# Substitutions in a nanobody against a Pontibacter putative quinol monooxygenase

The surface that the nanobody covers on this putative quinol monooxygenase from Pontibacter combines helices, a loop and a strand with backbone available for hydrogen bonding.

Target sequence: MLYIIGIIKIQSEAIETLLALFEPLVSATRLEPGCHRYEVHRTTSDPAVFIMMEEFQSEEDFQAHSQSEHFQKFASSIQPLLAEPLQIYITQQIF

Starting nanobody: DVQLVESGGGLVQPGGSLRLSCAASESIPDSNPMAWYRQGPGEQRELVAVILNRGFKIYADSVKGRFTISRDNAKNMVYLLMSNLRPEDTAVYYCNRWLYGPWGQGTQVTVSS

Computed backbone of the complex, before any changes:
């Protein structure tokens, strides 16, 4: 099981655009055979900061996700909207 | 404001190897994925490789098994080791944080018999 935490800070004026972009991404990703969890959380302290909580069966499944049309479309759409570079952590559960 | 400078390009015969370097003006957090892109003549820029934290790597299908991305955070360096080069690999190569602009000048790789 591969556990991923992603942190996205979006430009304030692009929040509604990002929310609209999340819907097709999340819907298609959850249909991937290797996807066990795919959630978008918004921080309570900053409405422009979003946290992705993802679980994939294997590294190969995450690579397939990264190369998928639905991910590539999302990635290209958010690139001009980011306020900061993406932060991505590949983690393992220890408790 | 982090500046990224690509180097190591050159002219090479098919089947040859090159190592590209990307020097950052200051440290970049390991949590910020780093990427190599390329743009061939008359082509759109395409993603070549990404390196995430823990050394997790993503490659374009066209380069998988031939190219290796690596990162040395202590030296503020990102590398692309290119092996078994083909004429189709001819392009200007760019280094950046994944999905983040703007673009530098890049480094030219030319594979010619």
């Amino acid at each position: 099981m591969l556990y991923i935490i992603g942190i996205i800070k979006i430009q304030s004026e692009a929040i509604e655009t990002l929310l609209a972009l999340f819907e097709p991404l999340v819907s298609a990703t959850r249909l991937e055979p290797g996807c066990h969890r795919y959630e978008v959380h918004r921080t309570t302290s900053d409405p422009a900061v979003f946290i992705m909580m993802e679980e994939f069966q294997s590294e190969e499944d995450f690579q397939a996700h990264s190369q998928s049309e639905h991910f590539q479309k999302f990635a290209s759409s958010i690139q001009p909207l980011l306020a900061e570079p993406l932060q991505i952590y590949i983690t393992q559960q220890i408790f | 404001d982090v500046q990224l400078v690509e180097s190591g390009g050159g002219l090479v015969q098919p089947g040859g190897s090159l190592r590209l370097s990307c020097a950052a003006s200051e440290s970049i957090p390991d949590s910020n994925p780093m990427a190599w892109y390329r743009q061939g003549p008359g082509e759109q820029r395409e993603l070549v490789a990404v390196i995430l934290n823990r050394g997790f790597k993503i490659y374009a299908d066209s380069v998988k098994g031939r190219f290796t991305i690596s990162r040395d955070n202590a030296k503020n360096m990102v590398y692309l080791l290119m092996s078994n080069l083909r004429p189709e690999d001819t392009a200007v190569y760019y280094c950046n944080r994944w999905l983040y602009g703007p673009w530098g000048q890049g480094t030219q790789v030319t594979v010619s018999s």

All structures and binding outcomes here are computer predictions, not measurements. Numbering is sequential along each chain rather than by an antibody scheme.

At the start, the binder's CDR1 lies along target L86 to Y89. CDR2 spans target E59, F62, Q63 and I90, while CDR3 meets target F71, A75 and the loop around P85. Every substitution is made in the binder, on the best design so far, called the template.

## Design 1: L99P

With L99P, the binder is predicted to bind far less tightly. In CDR3, L99 rests against target A75 and L86, whereas the variant has no reliable pose. Proline shortens the side chain and constrains the backbone, and either could be responsible.

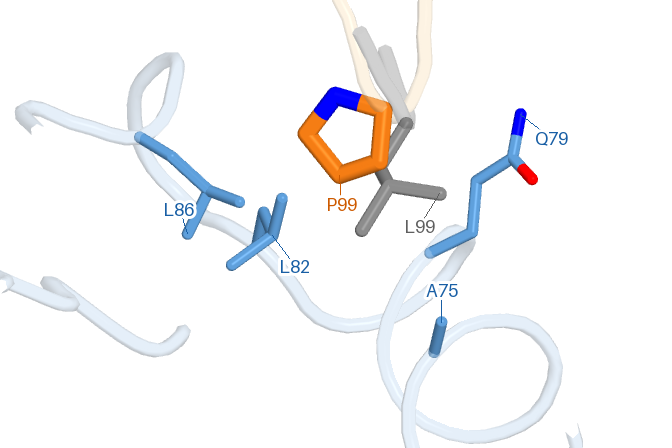
L99P overlaid on the template's pose, with the old side chain gray, the new one orange, and target A75, Q79, L82 and L86 blue. The close-ups each come from a single predicted structure, whose polar contacts are dashed; only those that persist from model to model count as bonds in the text.

## Design 2: G101D

For G101D, predicted affinity goes up, making this the new template. In CDR3, glycine only grazes target Q79, but aspartate hydrogen-bonds to it through its own backbone. Binder P33 also gains contact with target L86. Since the bond does not use the carboxylate, the benefit may come from a less flexible loop.

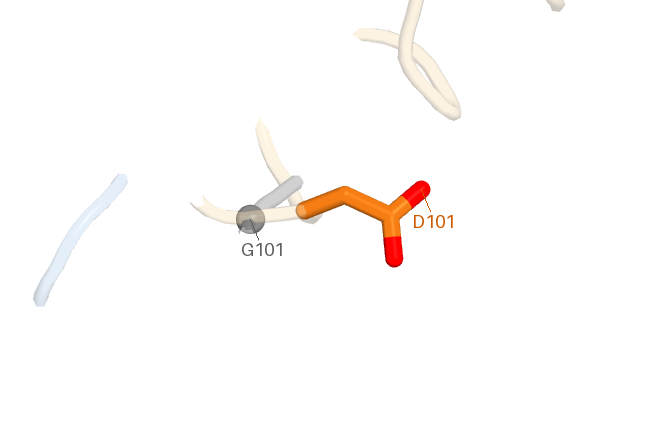
G101D, with no target residue near enough to draw.

## Design 3: S31P/F56Q/L99N

Introducing S31P/F56Q/L99N sharply decreases predicted affinity, and no dependable pose emerges. In the template, S31 shares a backbone hydrogen bond with target I88, F56 lies against target L2, E59, F62 and I90, and L99 meets target A75 and L86. Proline lacks a backbone NH, and the two amides put polar groups at largely nonpolar contacts. Any of these could hurt.

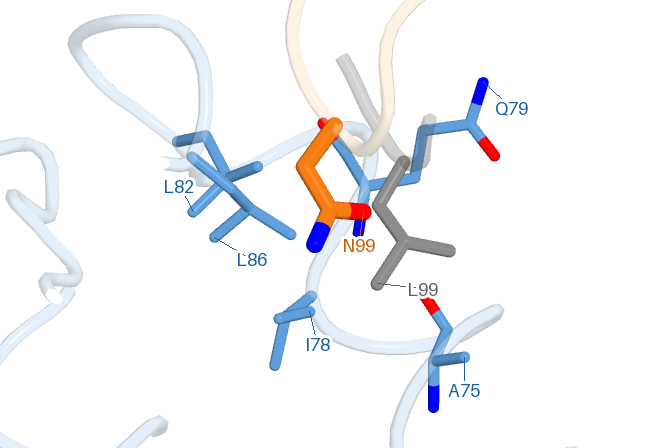
L99N overlaid on the template's pose, beside target A75, I78, Q79, L82 and L86.

## Design 4: F56M/L99D/Y100W

With F56M/L99D/Y100W, the binder is expected to hold the target far less firmly, and its placement is uncertain. Methionine removes the ring next to target F62, and tryptophan enlarges the one against target L82, E84 and P85. Aspartate brings charge toward nonpolar target A75 and L86, a plausible cause that this combination cannot isolate.

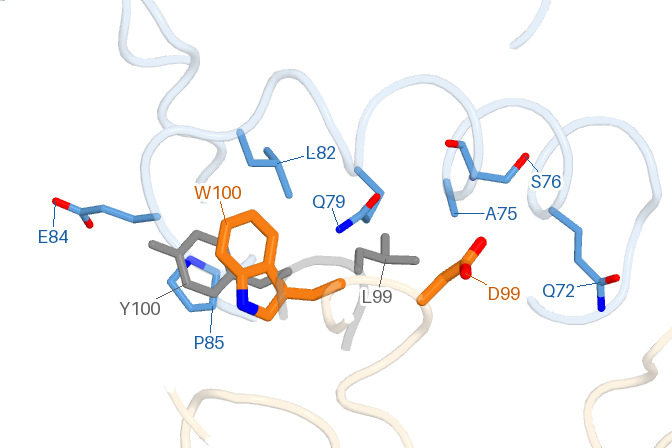
Y100W and L99D, with target residues including A75, Q79, L82, E84 and P85.

## Design 5: L52F/L99I

With L52F/L99I, the binder is predicted to bind more tightly, and both substitutions enter the template. In CDR2, F52 keeps leucine's contacts with target F62 and I88 and adds I90. Binder I99 retains target A75 and L86 while also reaching F71, I78 and Q79. Elsewhere, binder W98 gains target S66, while binder I58 loses it and binder P33 loses target L86. Fuller hydrophobic packing probably explains the gain, though neither substitution can be credited alone.

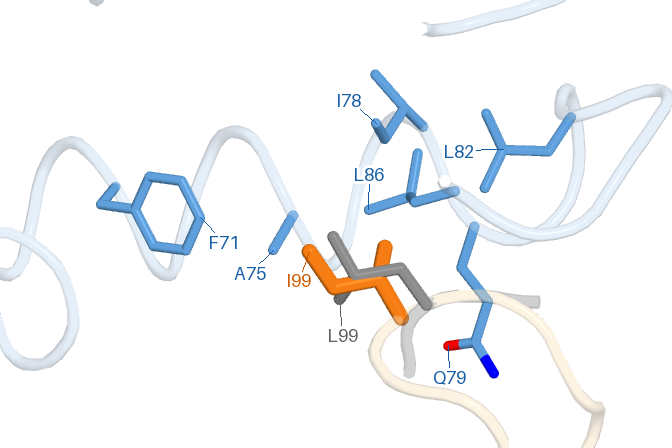
L99I among target F71, A75, I78, Q79, L82 and L86.

## Design 6: G55D/R97F/D101S

For G55D/R97F/D101S, predicted affinity rises, and all three are carried forward. Position 55 in CDR2 has no steady target contact before or after. In CDR3, F97 replaces arginine against target P85, where an aromatic face may suit the proline ring, and S101 now bonds to the backbone of target Q79.

The backbones of binder Y59 and Y100 gain hydrogen bonds to target Q67 and Q79, respectively. Binder N53 loses its bond to target I90, and binder W98 leaves target S66. The improvement belongs to the set as a whole.

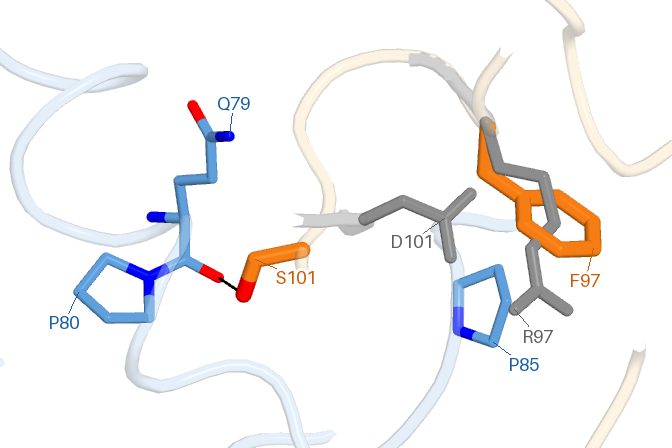
D101S and R97F with target Q79, P80 and P85.

## Design 7: S31F/I58H/Y100W

Introducing S31F/I58H/Y100W leaves predicted affinity about the same, so the template stays. Binder F31 keeps the backbone bond to target I88 and adds contact with Q87. Binder H58, like isoleucine, touches target F62 and Q63. Binder W100 adds target A83, while S101 loses its bond to target Q79. Tryptophan is tolerated here, suggesting that the loss in design 4 comes from its companions.

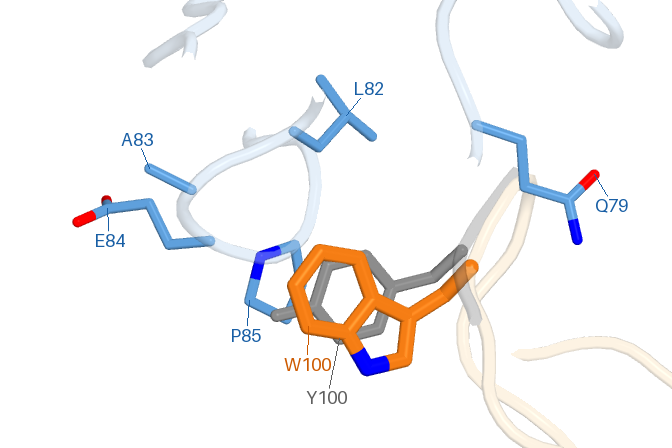
Y100W with target Q79, L82, A83, E84 and P85.

## Design 8: F56I

With F56I, the modelled binder holds the target about as firmly, and the template keeps phenylalanine. Isoleucine preserves contact with target E59 and I90 and trades target F62 for L2. An aromatic ring seems dispensable at this CDR2 position.

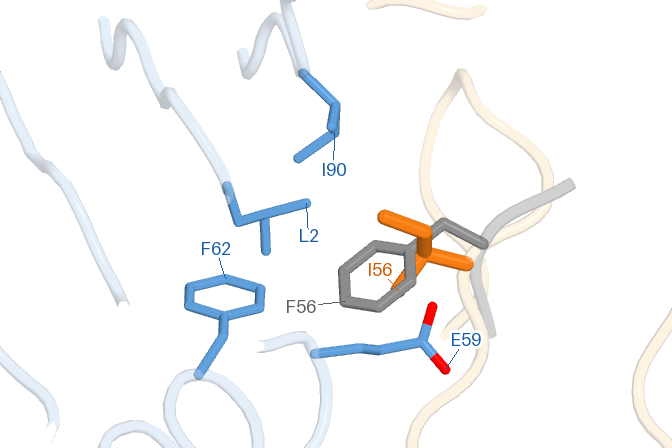
F56I with target L2, E59, F62 and I90.

## Design 9: N32T/F52I

With N32T/F52I, the binder is predicted to bind about as tightly, and neither is kept. In CDR1, N32 bonds to the backbone of target L86, whereas threonine bonds to target Q87. Binder I52 covers target F62 and I88, as phenylalanine does, plus I90. Binder S31 and N53 gain hydrogen bonds to the target strand, yet these extra contacts bring no clear benefit.

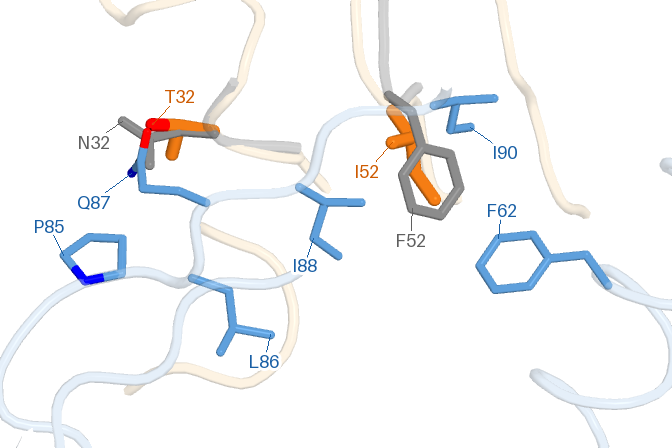
F52I and N32T with target F62, P85, L86, Q87, I88 and I90.

## Design 10: S101E

For S101E, predicted affinity is essentially flat, and serine stays. Glutamate gives up the hydrogen bond to the backbone of target Q79 and instead leans on target Q79 and P80. Either the packing compensates or the bond contributes little.

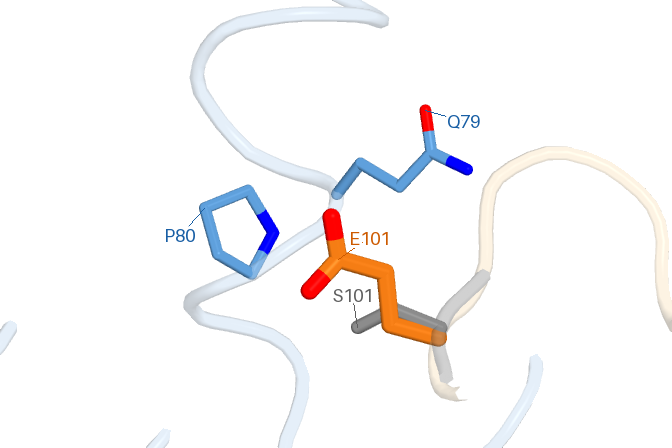
S101E beside target Q79 and P80.

## Design 11: P33D/F52Y/Y59T

Introducing P33D/F52Y/Y59T greatly lowers predicted affinity, leaving no trustworthy pose. Binder P33 and F52 both sit against target I88, so a carboxylate or hydroxyl there may be costly to bury. Binder Y59 bonds to target Q63 and Q67 through its backbone, which threonine could also supply, but the individual effects are unresolved.

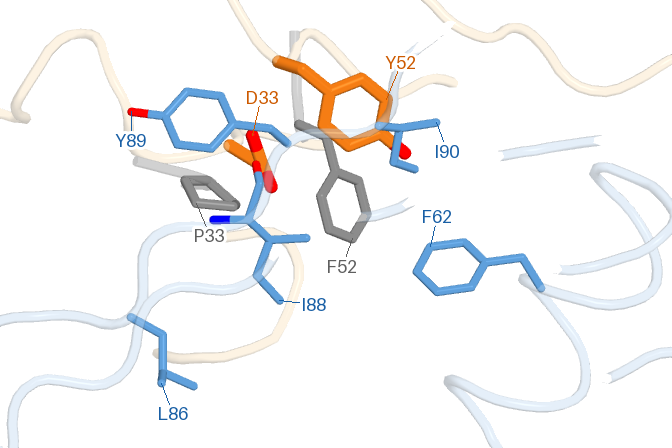
F52Y and P33D with target F62, L86, I88, Y89 and I90.

## Design 12: I58W/F97G/I99T

With I58W/F97G/I99T, the binder is expected to hold far less firmly and cannot be placed with confidence. Tryptophan may crowd target F62 and Q63, and glycine removes the side chain lying on target P85. Threonine brings a hydroxyl to the hydrophobic patch around target F71, I78 and L86. All three could contribute.

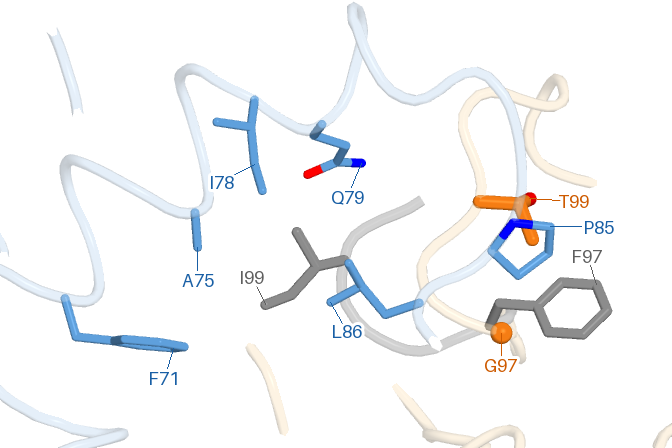
I99T and F97G overlaid on the template's pose, with target F71, A75, I78, Q79, P85 and L86.

## Design 13: Y59W/S101T

With Y59W/S101T, predicted binding is about as tight, and the template is unchanged. Binder W59 keeps the backbone bond to target Q63 but loses that to Q67. Binder T101 touches target Q79 without serine's hydrogen bond. Neither lost bond appears essential.

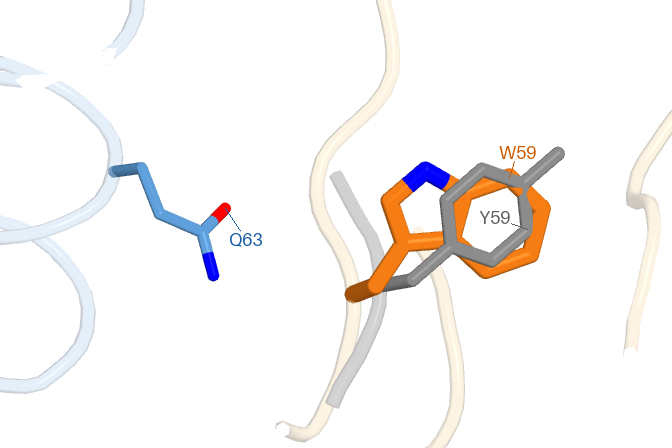
Y59W beside target Q63.

## Design 14: Y59E

For Y59E, predicted affinity stays roughly level, and tyrosine is retained. Glutamate makes the same backbone bonds to target Q63 and Q67. This CDR2 position engages the target through its main chain, which probably explains why such different side chains serve.

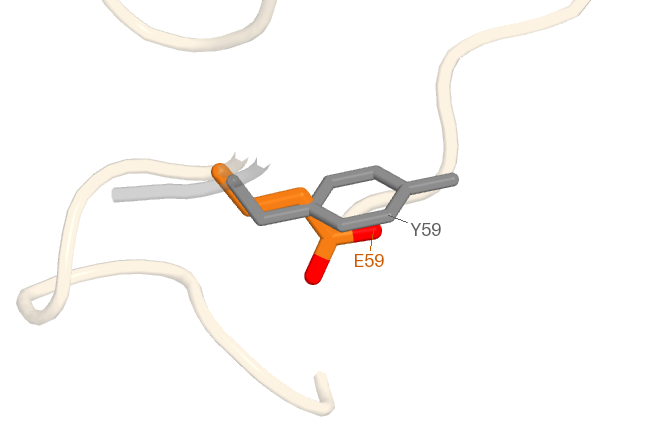
Y59E, with no target residue close enough to show.

## Design 15: N32Y/P33T/F56Y

Introducing N32Y/P33T/F56Y decreases predicted affinity. Binder Y32 rests on target P85 and Q87 in place of asparagine's bond to the L86 backbone. Where proline packs against target I88, binder T33 only brushes L86 and I88. Binder Y56 keeps its packing and adds a bond to the backbone of target E59, while binder Y59 and S101 lose bonds to target Q67 and Q79. A loosened CDR1 is one reasonable explanation.

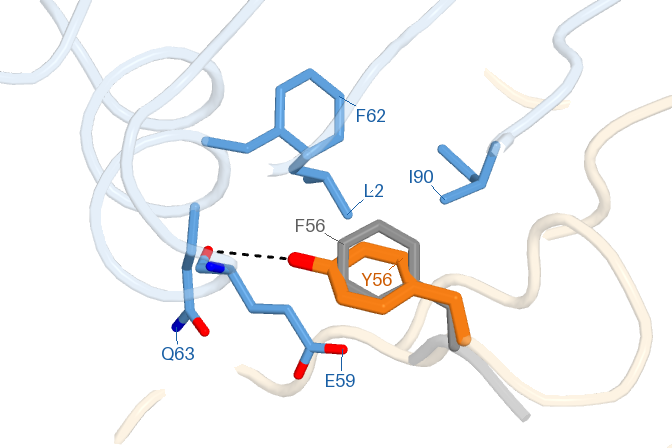
F56Y with target L2, E59, F62, Q63 and I90.

## Design 16: I99S

With I99S, the binder is predicted to hold the target less firmly. Serine keeps contact with target A75 but loses F71, I78, Q79 and L86, and a new contact between binder I58 and target Q67 does not compensate. The lone substitution ties the loss to position 99, probably because a small polar side chain leaves this patch unfilled.

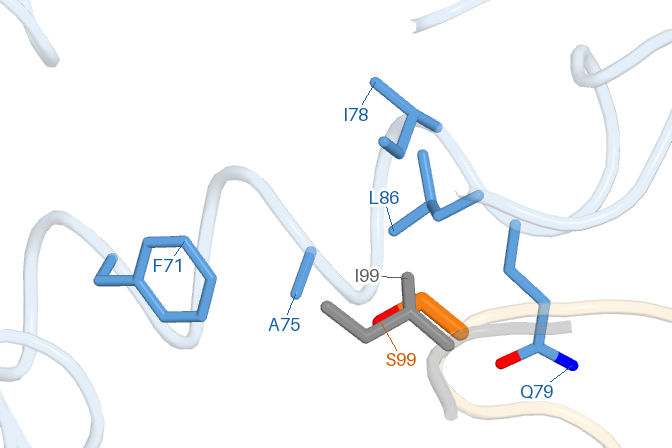
I99S among target F71, A75, I78, Q79 and L86.

## The final design and what the target wants

The best overall is design 6, which carries L52F/G55D/R97F/L99I/G101S relative to the start. It is predicted to bind far better than the starting nanobody, with a confidently modelled interface.

Final sequence: DVQLVESGGGLVQPGGSLRLSCAASESIPDSNPMAWYRQGPGEQRELVAVIFNRDFKIYADSVKGRFTISRDNAKNMVYLLMSNLRPEDTAVYYCNFWIYSPWGQGTQVTVSS

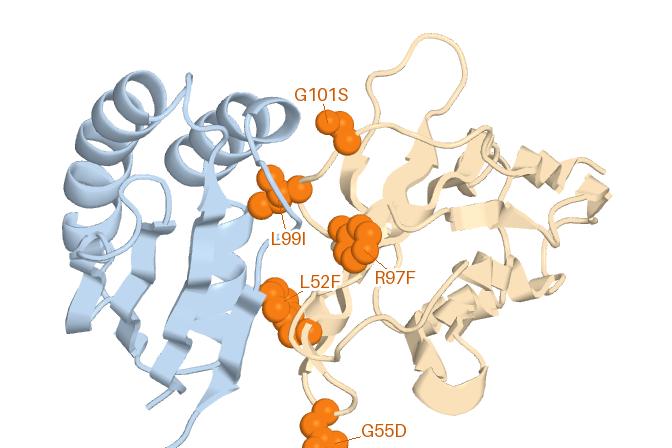
The final complex, with the target pale blue, the binder pale orange and side chains that differ from the start as orange spheres.

The predictions favor a hydrophobic interface edged with backbone hydrogen bonds. The clearest preference is at binder position 99, for a sizeable aliphatic side chain such as isoleucine against target F71, A75, I78 and L86. Aromatic residues surround it: binder F97 on target P85, W98 (never varied) on target F71 and I88, and tyrosine or tryptophan at 100 along the target loop.

In CDR2, phenylalanine or isoleucine at 52 and 56 suits the surface around target F62, I88 and I90. In CDR1, the predictions favor keeping P33, a small hydrogen-bonding residue at 32, and the backbone pairing of position 31 with target I88. Binder positions 59 and 101 accept varied side chains.

The main things to avoid are proline and small or polar residues at 99. Polar replacements at 33 and 52, tryptophan at 58 and glycine at 97 are also suspect, although they appear only in combinations.